The site on this HTH lysR-type domain-containing protein, from an unclassified Acinetobacter, posed a mixed chemical problem. Its helices exposed methionines and aromatic rings, while lysines lay around them and on the neighbouring strands. A binder had to cover the greasy surface without stranding those charges away from water or a partner.

Target sequence: MDRNLQFLAPLNGINEKRLRYFYTVMMFGSMRKAADILNIEQSAMSRQIQLFESELKINLFKRKGRHIIPTEAAYLVLEYFKENKNRENELFDSLT

Starting design, a 112-residue nanobody: EVQLVESGGGLVQAGGSLRLSCVASGITESIEGIAWYRQPPGNERDWVATILKKYTYYADSVKGRFTVSRDNAKNTLYLQMNSLEPEDTATYYCWDWHYVIWGQGTLVTVSS

Backbone model:
Amino acid sequence: MDRNLQFLAPLNGINEKRLRYFYTVMMFGSMRKAADILNIEQSAMSRQIQLFESELKINLFKRKGRHIIPTEAAYLVLEYFKENKNRENELFDSLT
Amino acid sequence: EVQLVESGGGLVQAGGSLRLSCVASGITESIEGIAWYRQPPGNERDWVATILKKYTYYADSVKGRFTVSRDNAKNTLYLQMNSLEPEDTATYYCWDWHYVIWGQGTLVTVSS
Repeated sequence: MDRNLQFLAPLNGINEKRLRYFYTVMMFGSMRKAADILNIEQSAMSRQIQLFESELKINLFKRKGRHIIPTEAAYLVLEYFKENKNRENELFDSLT
Repeated sequence: EVQLVESGGGLVQAGGSLRLSCVASGITESIEGIAWYRQPPGNERDWVATILKKYTYYADSVKGRFTVSRDNAKNTLYLQMNSLEPEDTATYYCWDWHYVIWGQGTLVTVSS
């Protein structure tokens, strides 16, 4: 099964926005900080992450005390996106 | 290929200080943003601090004690850790936003 093609199909439009939101939460370790960076309400950030989790049928974050931490699945999603970016970069370089 | 290498870990007494380095190699442009994570023994990897361009962000547990900084000439980011506590014992990793890569980690042990 070609995971890159399956992943690309949902990324057109809404999924690409949710993936960006996910990366921002990973970068700043916090729904609140990520929302501030993207200039949206924290509830909107949380909703978009929940929708992304529902779409993927996995949990990306869990609570630890007063903050969230990534699940193992979150790191797999990061790795999936990394492969997609690397393949696009390599194709572009070989065409130019 | 792009690689991140952390260094500067070691054994330190509680109350002491260490400076960790994250050196990027194999890139042709400045590092855009780096997050520091740490993994205590037997626990999950957890966010510590972030530097993106000129902005810095810290987890509540380290705010006021840890400082991130950058040396663009050396493609190196630093994590200055002061007033270390035994709870800071962990393997510290840097994570690059742009290339989506992790370093191999550097171990910090804080003894009481």

All structures and binding outcomes described here were computed by a model that predicts structure, and none was measured. Residues are numbered sequentially along each chain, not by an antibody scheme.

The starting design served as the first template. Its W47, T50 and Y57 gathered around target F28, while W95 and W97 in CDR3 covered target M27. From the framework, Y37 and W47 hydrogen-bonded to the target backbone, and E44 and D46 reached target K62 and H67.

The CDR3 variant W97R/H98N was predicted to diminish binding sharply. In the template, W97 lay against target Y23, T24 and M27, and the H98 backbone hydrogen-bonded to target K85. The variant had no reliable pose. Trading a broad ring for a positive charge near target lysines may have been costly, but the edits were not separated.

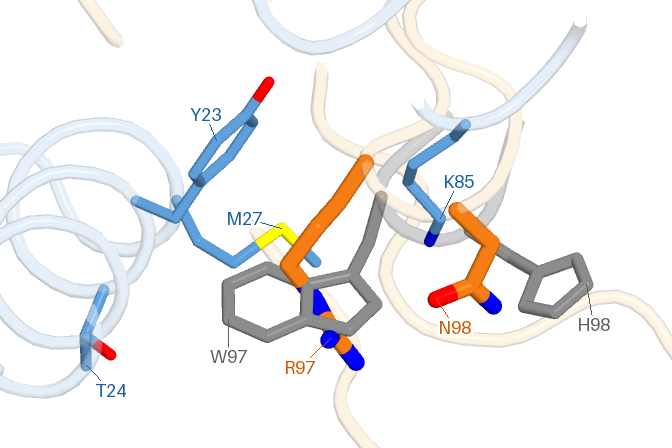
W97R and H98N laid onto the template pose by target Y23, T24, M27 and K85, with old side chains gray, new ones orange and target residues blue. Only one of the repeated predictions is pictured each time, with dashes for its possible hydrogen bonds; a bond that most other predictions lack is treated as absent in the text.

Y57V, Y58I and Y99E together underperformed badly in silico, leaving the binder without a settled placement. Y57 in CDR2 had rested on target F28 and I37, whereas Y58 and Y99 only grazed target K33 and K82, respectively. The short valine at 57 was therefore the likeliest suspect, since it could hardly span the same surface.

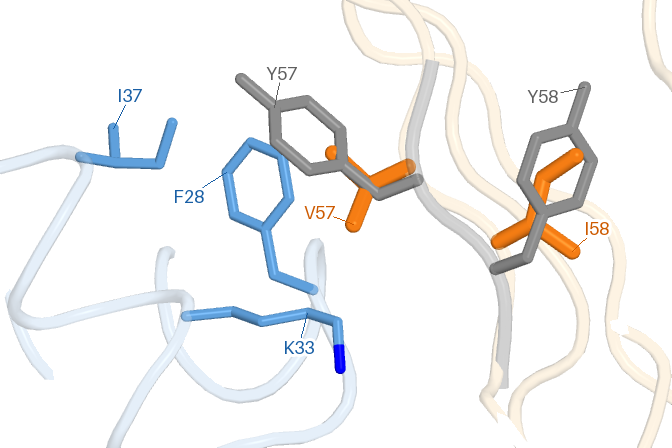
Y57V and Y58I on the template pose, with target F28, K33 and I37.

With S30P and I101E, predicted affinity rose. Position 30 in CDR1 made no lasting target contact as either residue. In CDR3, I101 had merely brushed target K82, and the glutamate formed a salt bridge with it, while neighbouring V100 shifted from target L78 to F81. The charge pair offered the simplest explanation, although proline might also have stiffened CDR1. Both edits entered the template.

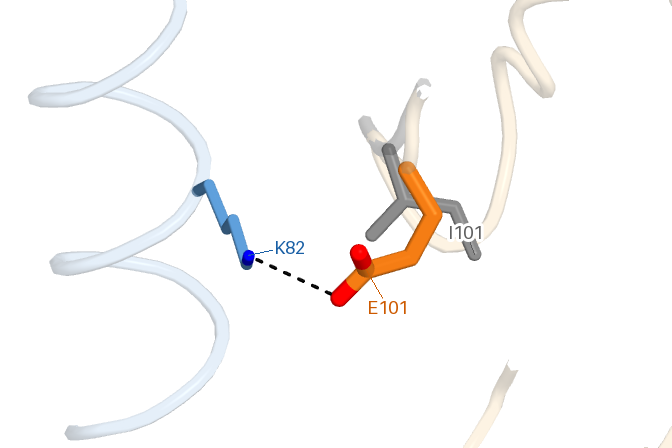
I101E beside target K82.

The pair L52F/Y99I was predicted to be strongly deleterious. L52 in CDR2 had leaned on target F28, and Y99 had only skimmed target K82. No dependable pose emerged. Phenylalanine may have been too bulky beside F28, or Y99 may have helped shape CDR3 in a way that its target contacts did not reveal.

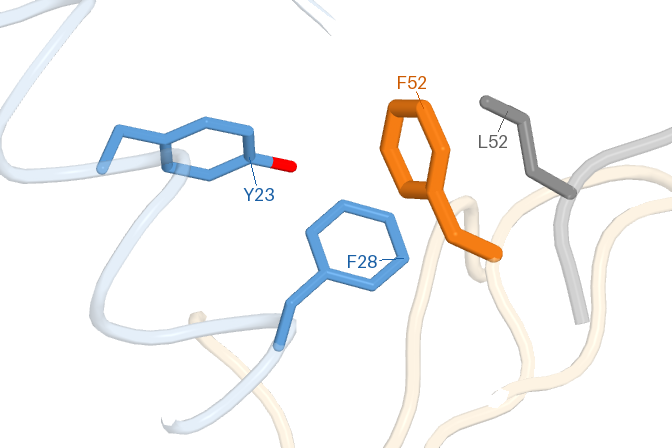
L52F with target Y23 and F28.

Combining D96Y with V100D was predicted to destabilize the complex severely. V100 had sat against target F81 and K82, while D96 had scarcely reached target Y23. The variant could not be placed with certainty. An acid near a lysine can look attractive, but position 100 probably faced nonpolar surface, where aspartate would pay heavily for shedding water.

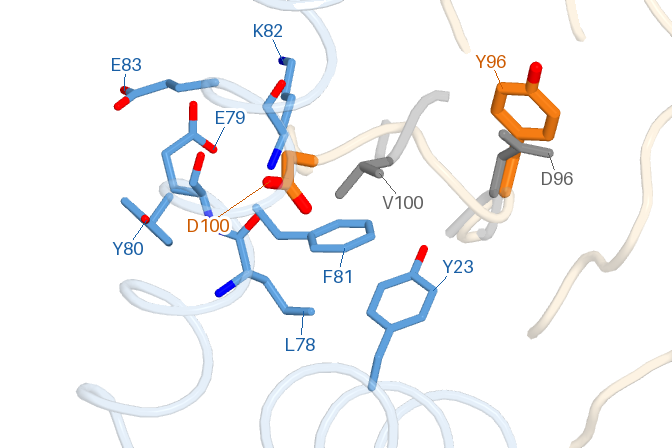
V100D and D96Y on the template pose, with target Y23 and the stretch from L78 to E83.

Predicted affinity fell steeply for A35S/T50P/Y57H, and no clear binding mode remained. T50 had contacted target M27 and F28 and hydrogen-bonded to the M27 backbone. Proline could not donate that bond and may have distorted the binder's strand. The other edits put more polar side chains near target M27 (at 35) and F28 and I37 (at 57), so the blame could not be assigned.

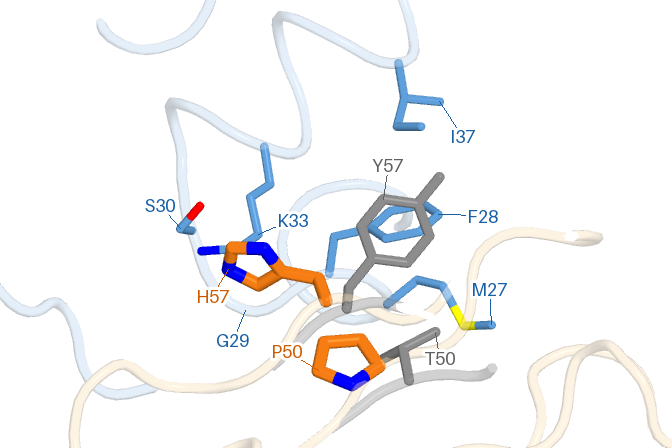
Y57H and T50P on the template pose, near target M27, F28, K33 and I37.

The CDR2 edits Y57R and Y58W were predicted to diminish binding greatly, and they yielded no trustworthy pose. Arginine replaced the ring that had covered target F28 and I37, and its charge may have been repelled by target K33. Tryptophan added bulk at a position that had made only glancing contact with that lysine.

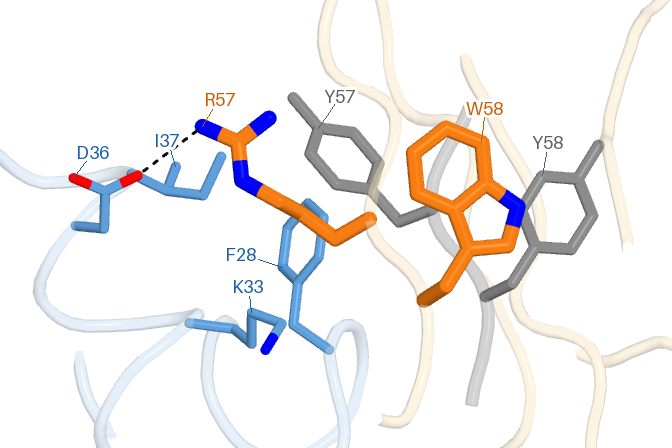
Y57R and Y58W with target F28, K33, D36 and I37.

Variant W97Y/E101I underperformed the template by a wide margin in silico. Y97 still lay on target M27 and also against Y23, but it lacked the backbone hydrogen bond that W97 made to Y23 in this template. I101 touched target K82 without the salt bridge, and the bond from binder H98 to target K85 disappeared. New packing of binder Y37 on target P70 and binder W102 on target L78 apparently did not repay these polar losses.

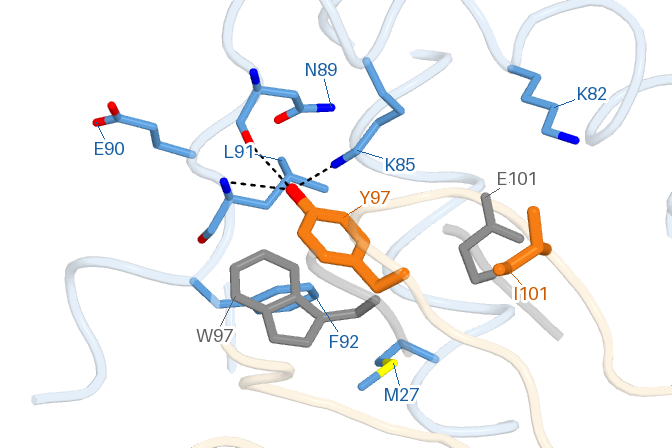
W97Y and E101I with target residues including M27, K82 and K85.

I34F with Y57L was predicted to be highly deleterious, and the pose became uncertain. I34 in CDR1 had hardly touched target M27, so a larger residue there may have disturbed the nanobody's own packing. Leucine kept position 57 hydrophobic but lacked the flat face that tyrosine had offered target F28 and I37.

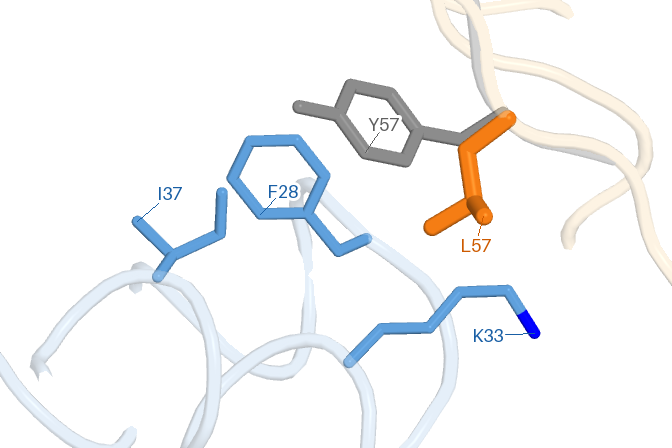
Y57L on the template pose, beside target F28, K33 and I37.

For Y57F/D96F, predicted affinity dropped markedly. The binder adopted a different pose, in which F57 left target F28 and I37 for Y23, M27, L78 and K82, a surface that CDR3 had occupied. F96 made no steady contact, where D96 had grazed target Y23. Losing the aspartate may have reshaped CDR3, though this variant alone could not distinguish that from loss of the tyrosine hydroxyl.

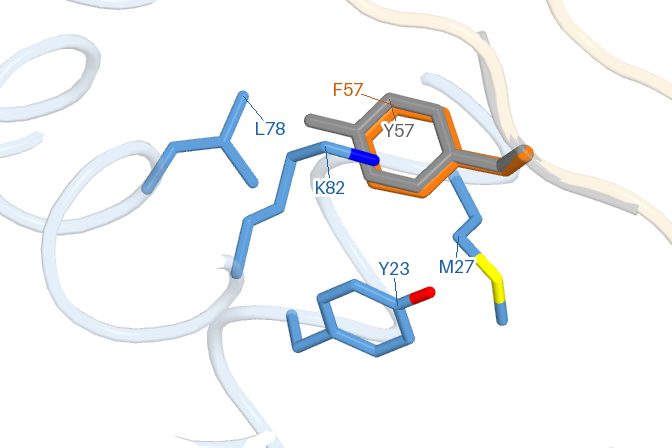
Y57F by target Y23, M27, L78 and K82, with the old binder laid onto the new pose.

The combination I34V/W97A/V100F was predicted to boost binding. F100 kept the valine's contacts with target F81 and K82 and extended to Y23. A97 gave up the backbone bond to Y23 and most of the contact with target M27, while position 34 stayed marginal. Tryptophan at 97 was thus dispensable in this setting, perhaps because its removal made room for the ring at 100. All three edits were carried forward.

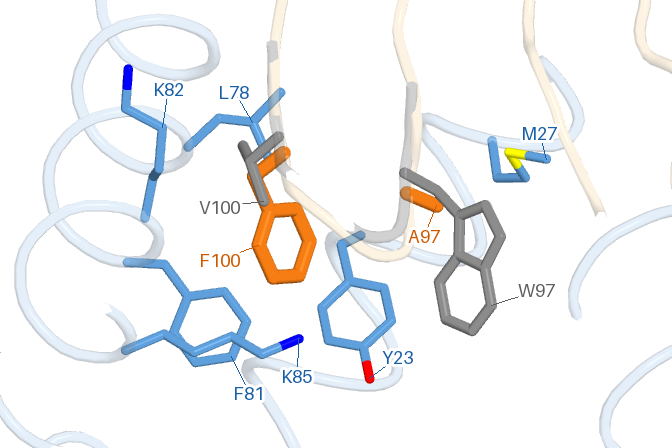
V100F and W97A among target Y23, M27, L78, F81, K82 and K85.

A35G, Y58F and F100N were predicted to destabilize the new template's complex greatly, and no firm pose was found. A35 had by then settled against target M27, and glycine removed its methyl group. Asparagine put a small polar amide where F100 had met target Y23, F81 and K82. Either loss of nonpolar surface seemed more consequential than the edit at peripheral Y58.

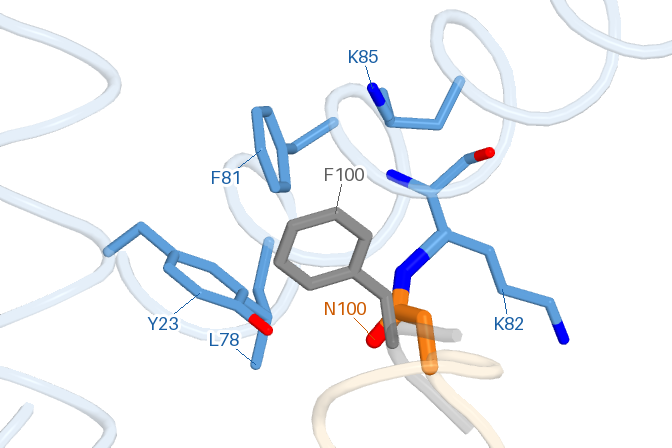
F100N with target Y23, L78, F81, K82 and K85.

In silico, H98N/F100V fell far short of the template. Valine contacted target L78 and K82 but no longer reached the rings of Y23 and F81. N98 lost the backbone hydrogen bond to target K85 and only brushed Y23, while binder Y37 lost its packing on target M26. With alanine at 97, valine may have left this part of CDR3 too small to fill the site.

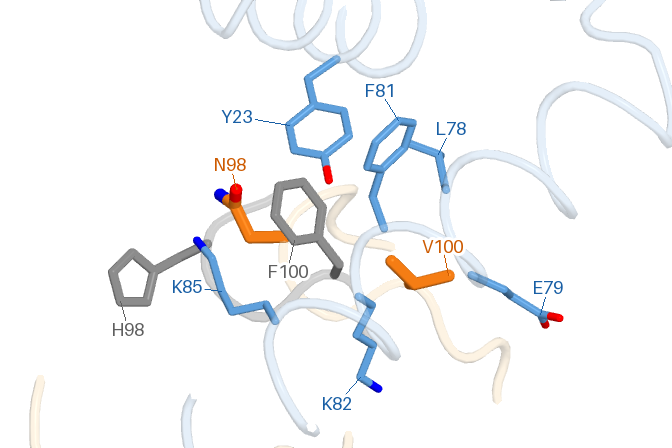
F100V and H98N near target Y23, L78, F81, K82 and K85.

Introducing A35W, A97P and Y99D sharply lowered predicted affinity and left the docking unresolved. A35 already touched target M27, so tryptophan probably had no room there. A97 and Y99 had made only faint target contacts, but proline could have constrained the loop, and aspartate could have altered its internal interactions.

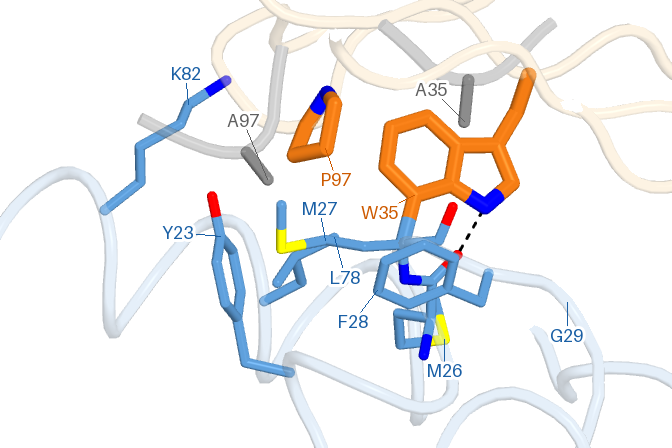
A35W and A97P with target residues including Y23, M26, M27 and F28.

The CDR2 variant T50A/L52Q outperformed the template in silico. A50 retained contact with target M27 but lost both the threonine's hydrogen bond to the M27 backbone and its contact with F28. Q52 lay against target F28, as leucine had. These contacts did not explain the gain, although they showed that the hydrogen bond was not essential. The variant became the template.

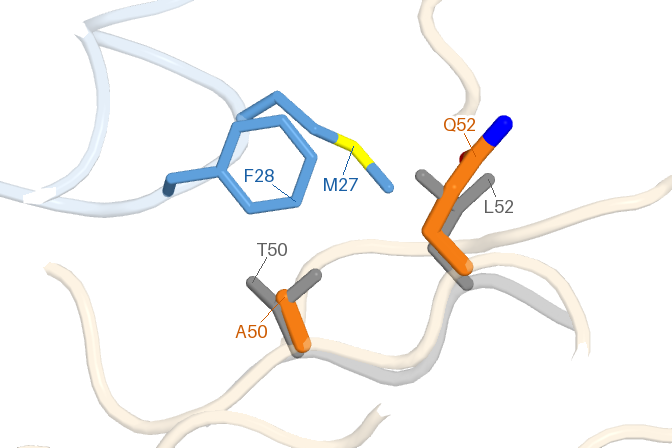
T50A and L52Q beside target M27 and F28.

Two reversions, F100V and E101I, were predicted to diminish binding substantially. V100 kept the phenylalanine's contacts with target Y23 and K82 and added L78, but I101 barely reached K82, and binder Y37 slipped off target Y75. The missing salt bridge was the clearest chemical loss and echoed the earlier E101I variant, though the smaller residue at 100 may have contributed.

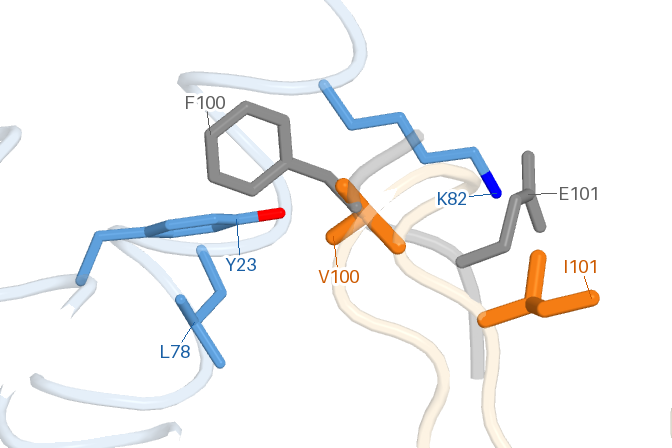
F100V and E101I with target Y23, L78 and K82.

A50I together with W95F was predicted to be severely deleterious, with no credible pose. W95 had spanned target M26, M27 and L78, a reach that phenylalanine probably could not match. Isoleucine at 50 may also have crowded target M27, where alanine had fitted.

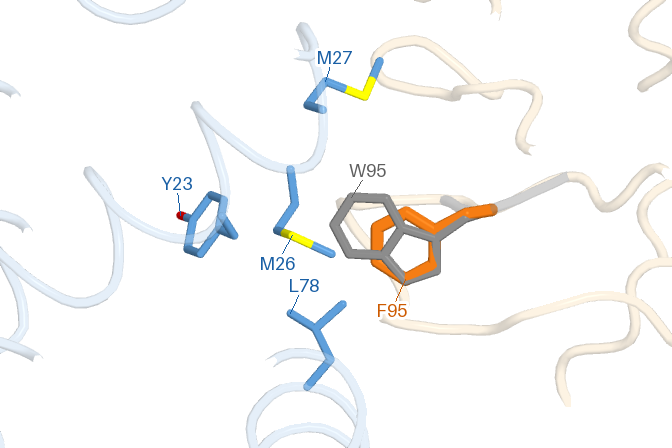
W95F on the template pose, by target Y23, M26, M27 and L78.

The edits E29S, G33A and Y57F were predicted to be about neutral. In CDR1, position 29 remained without steady contact, and A33 pressed on target M27, which glycine had only skimmed. F57 kept the tyrosine's contacts with target F28, K33 and I37. This suggested that the ring mattered more than the hydroxyl, and that D96F had driven the earlier change of pose. The template was left unchanged.

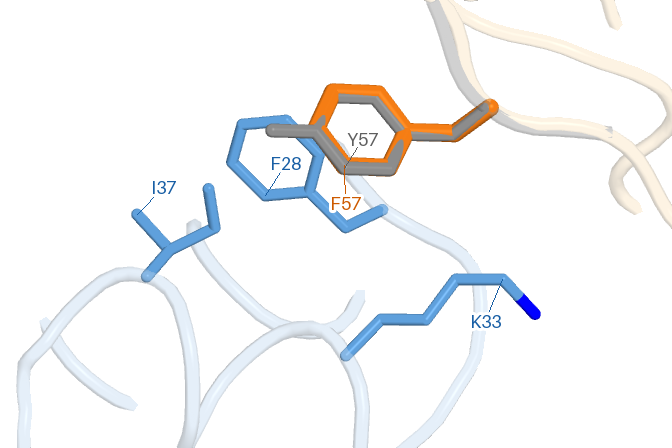
Y57F with target F28, K33 and I37.

The best design overall carried S30P, I34V, T50A, L52Q, W97A, V100F and I101E. It far outperformed the starting nanobody in silico, and its interface was predicted with confidence.

Final sequence: EVQLVESGGGLVQAGGSLRLSCVASGITEPIEGVAWYRQPPGNERDWVAAIQKKYTYYADSVKGRFTVSRDNAKNTLYLQMNSLEPEDTATYYCWDAHYFEWGQGTLVTVSS

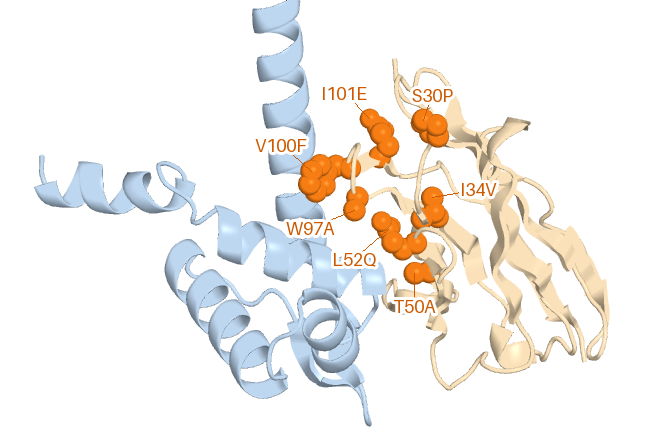
The whole final complex, with the target pale blue, the binder pale orange and the side chains that differ from the start as orange spheres.

The predictions favored a binder that surrounded target M27 and F28 with a mix of large rings and small side chains. That meant tryptophans at binder positions 47 and 95, tyrosine or phenylalanine at 57, and alanines at 35 and 50. In CDR3, they favored phenylalanine at 100 against target Y23 and K82, paired with alanine at 97, along with glutamate at 101 for the salt bridge to K82 and a backbone bond from H98 to target K85. The framework contacts were never edited, so their value was untested: Y37 bonded to target M26, E44 paired with K62 and K64, D46 bonded to H67, and R45 and W102 met Y75.

The predictions disfavored variants with aliphatic residues, histidine or arginine at binder position 57, small polar or acidic residues at 100, or a return to isoleucine at 101. The same held for added bulk at 35 or 50, aromatics in place of D96, proline at 50 or 97, and replacement of Y99. Because every variant combined edits, each of these preferences remained an inference, best supported at 57, 100 and 101, where the pattern recurred.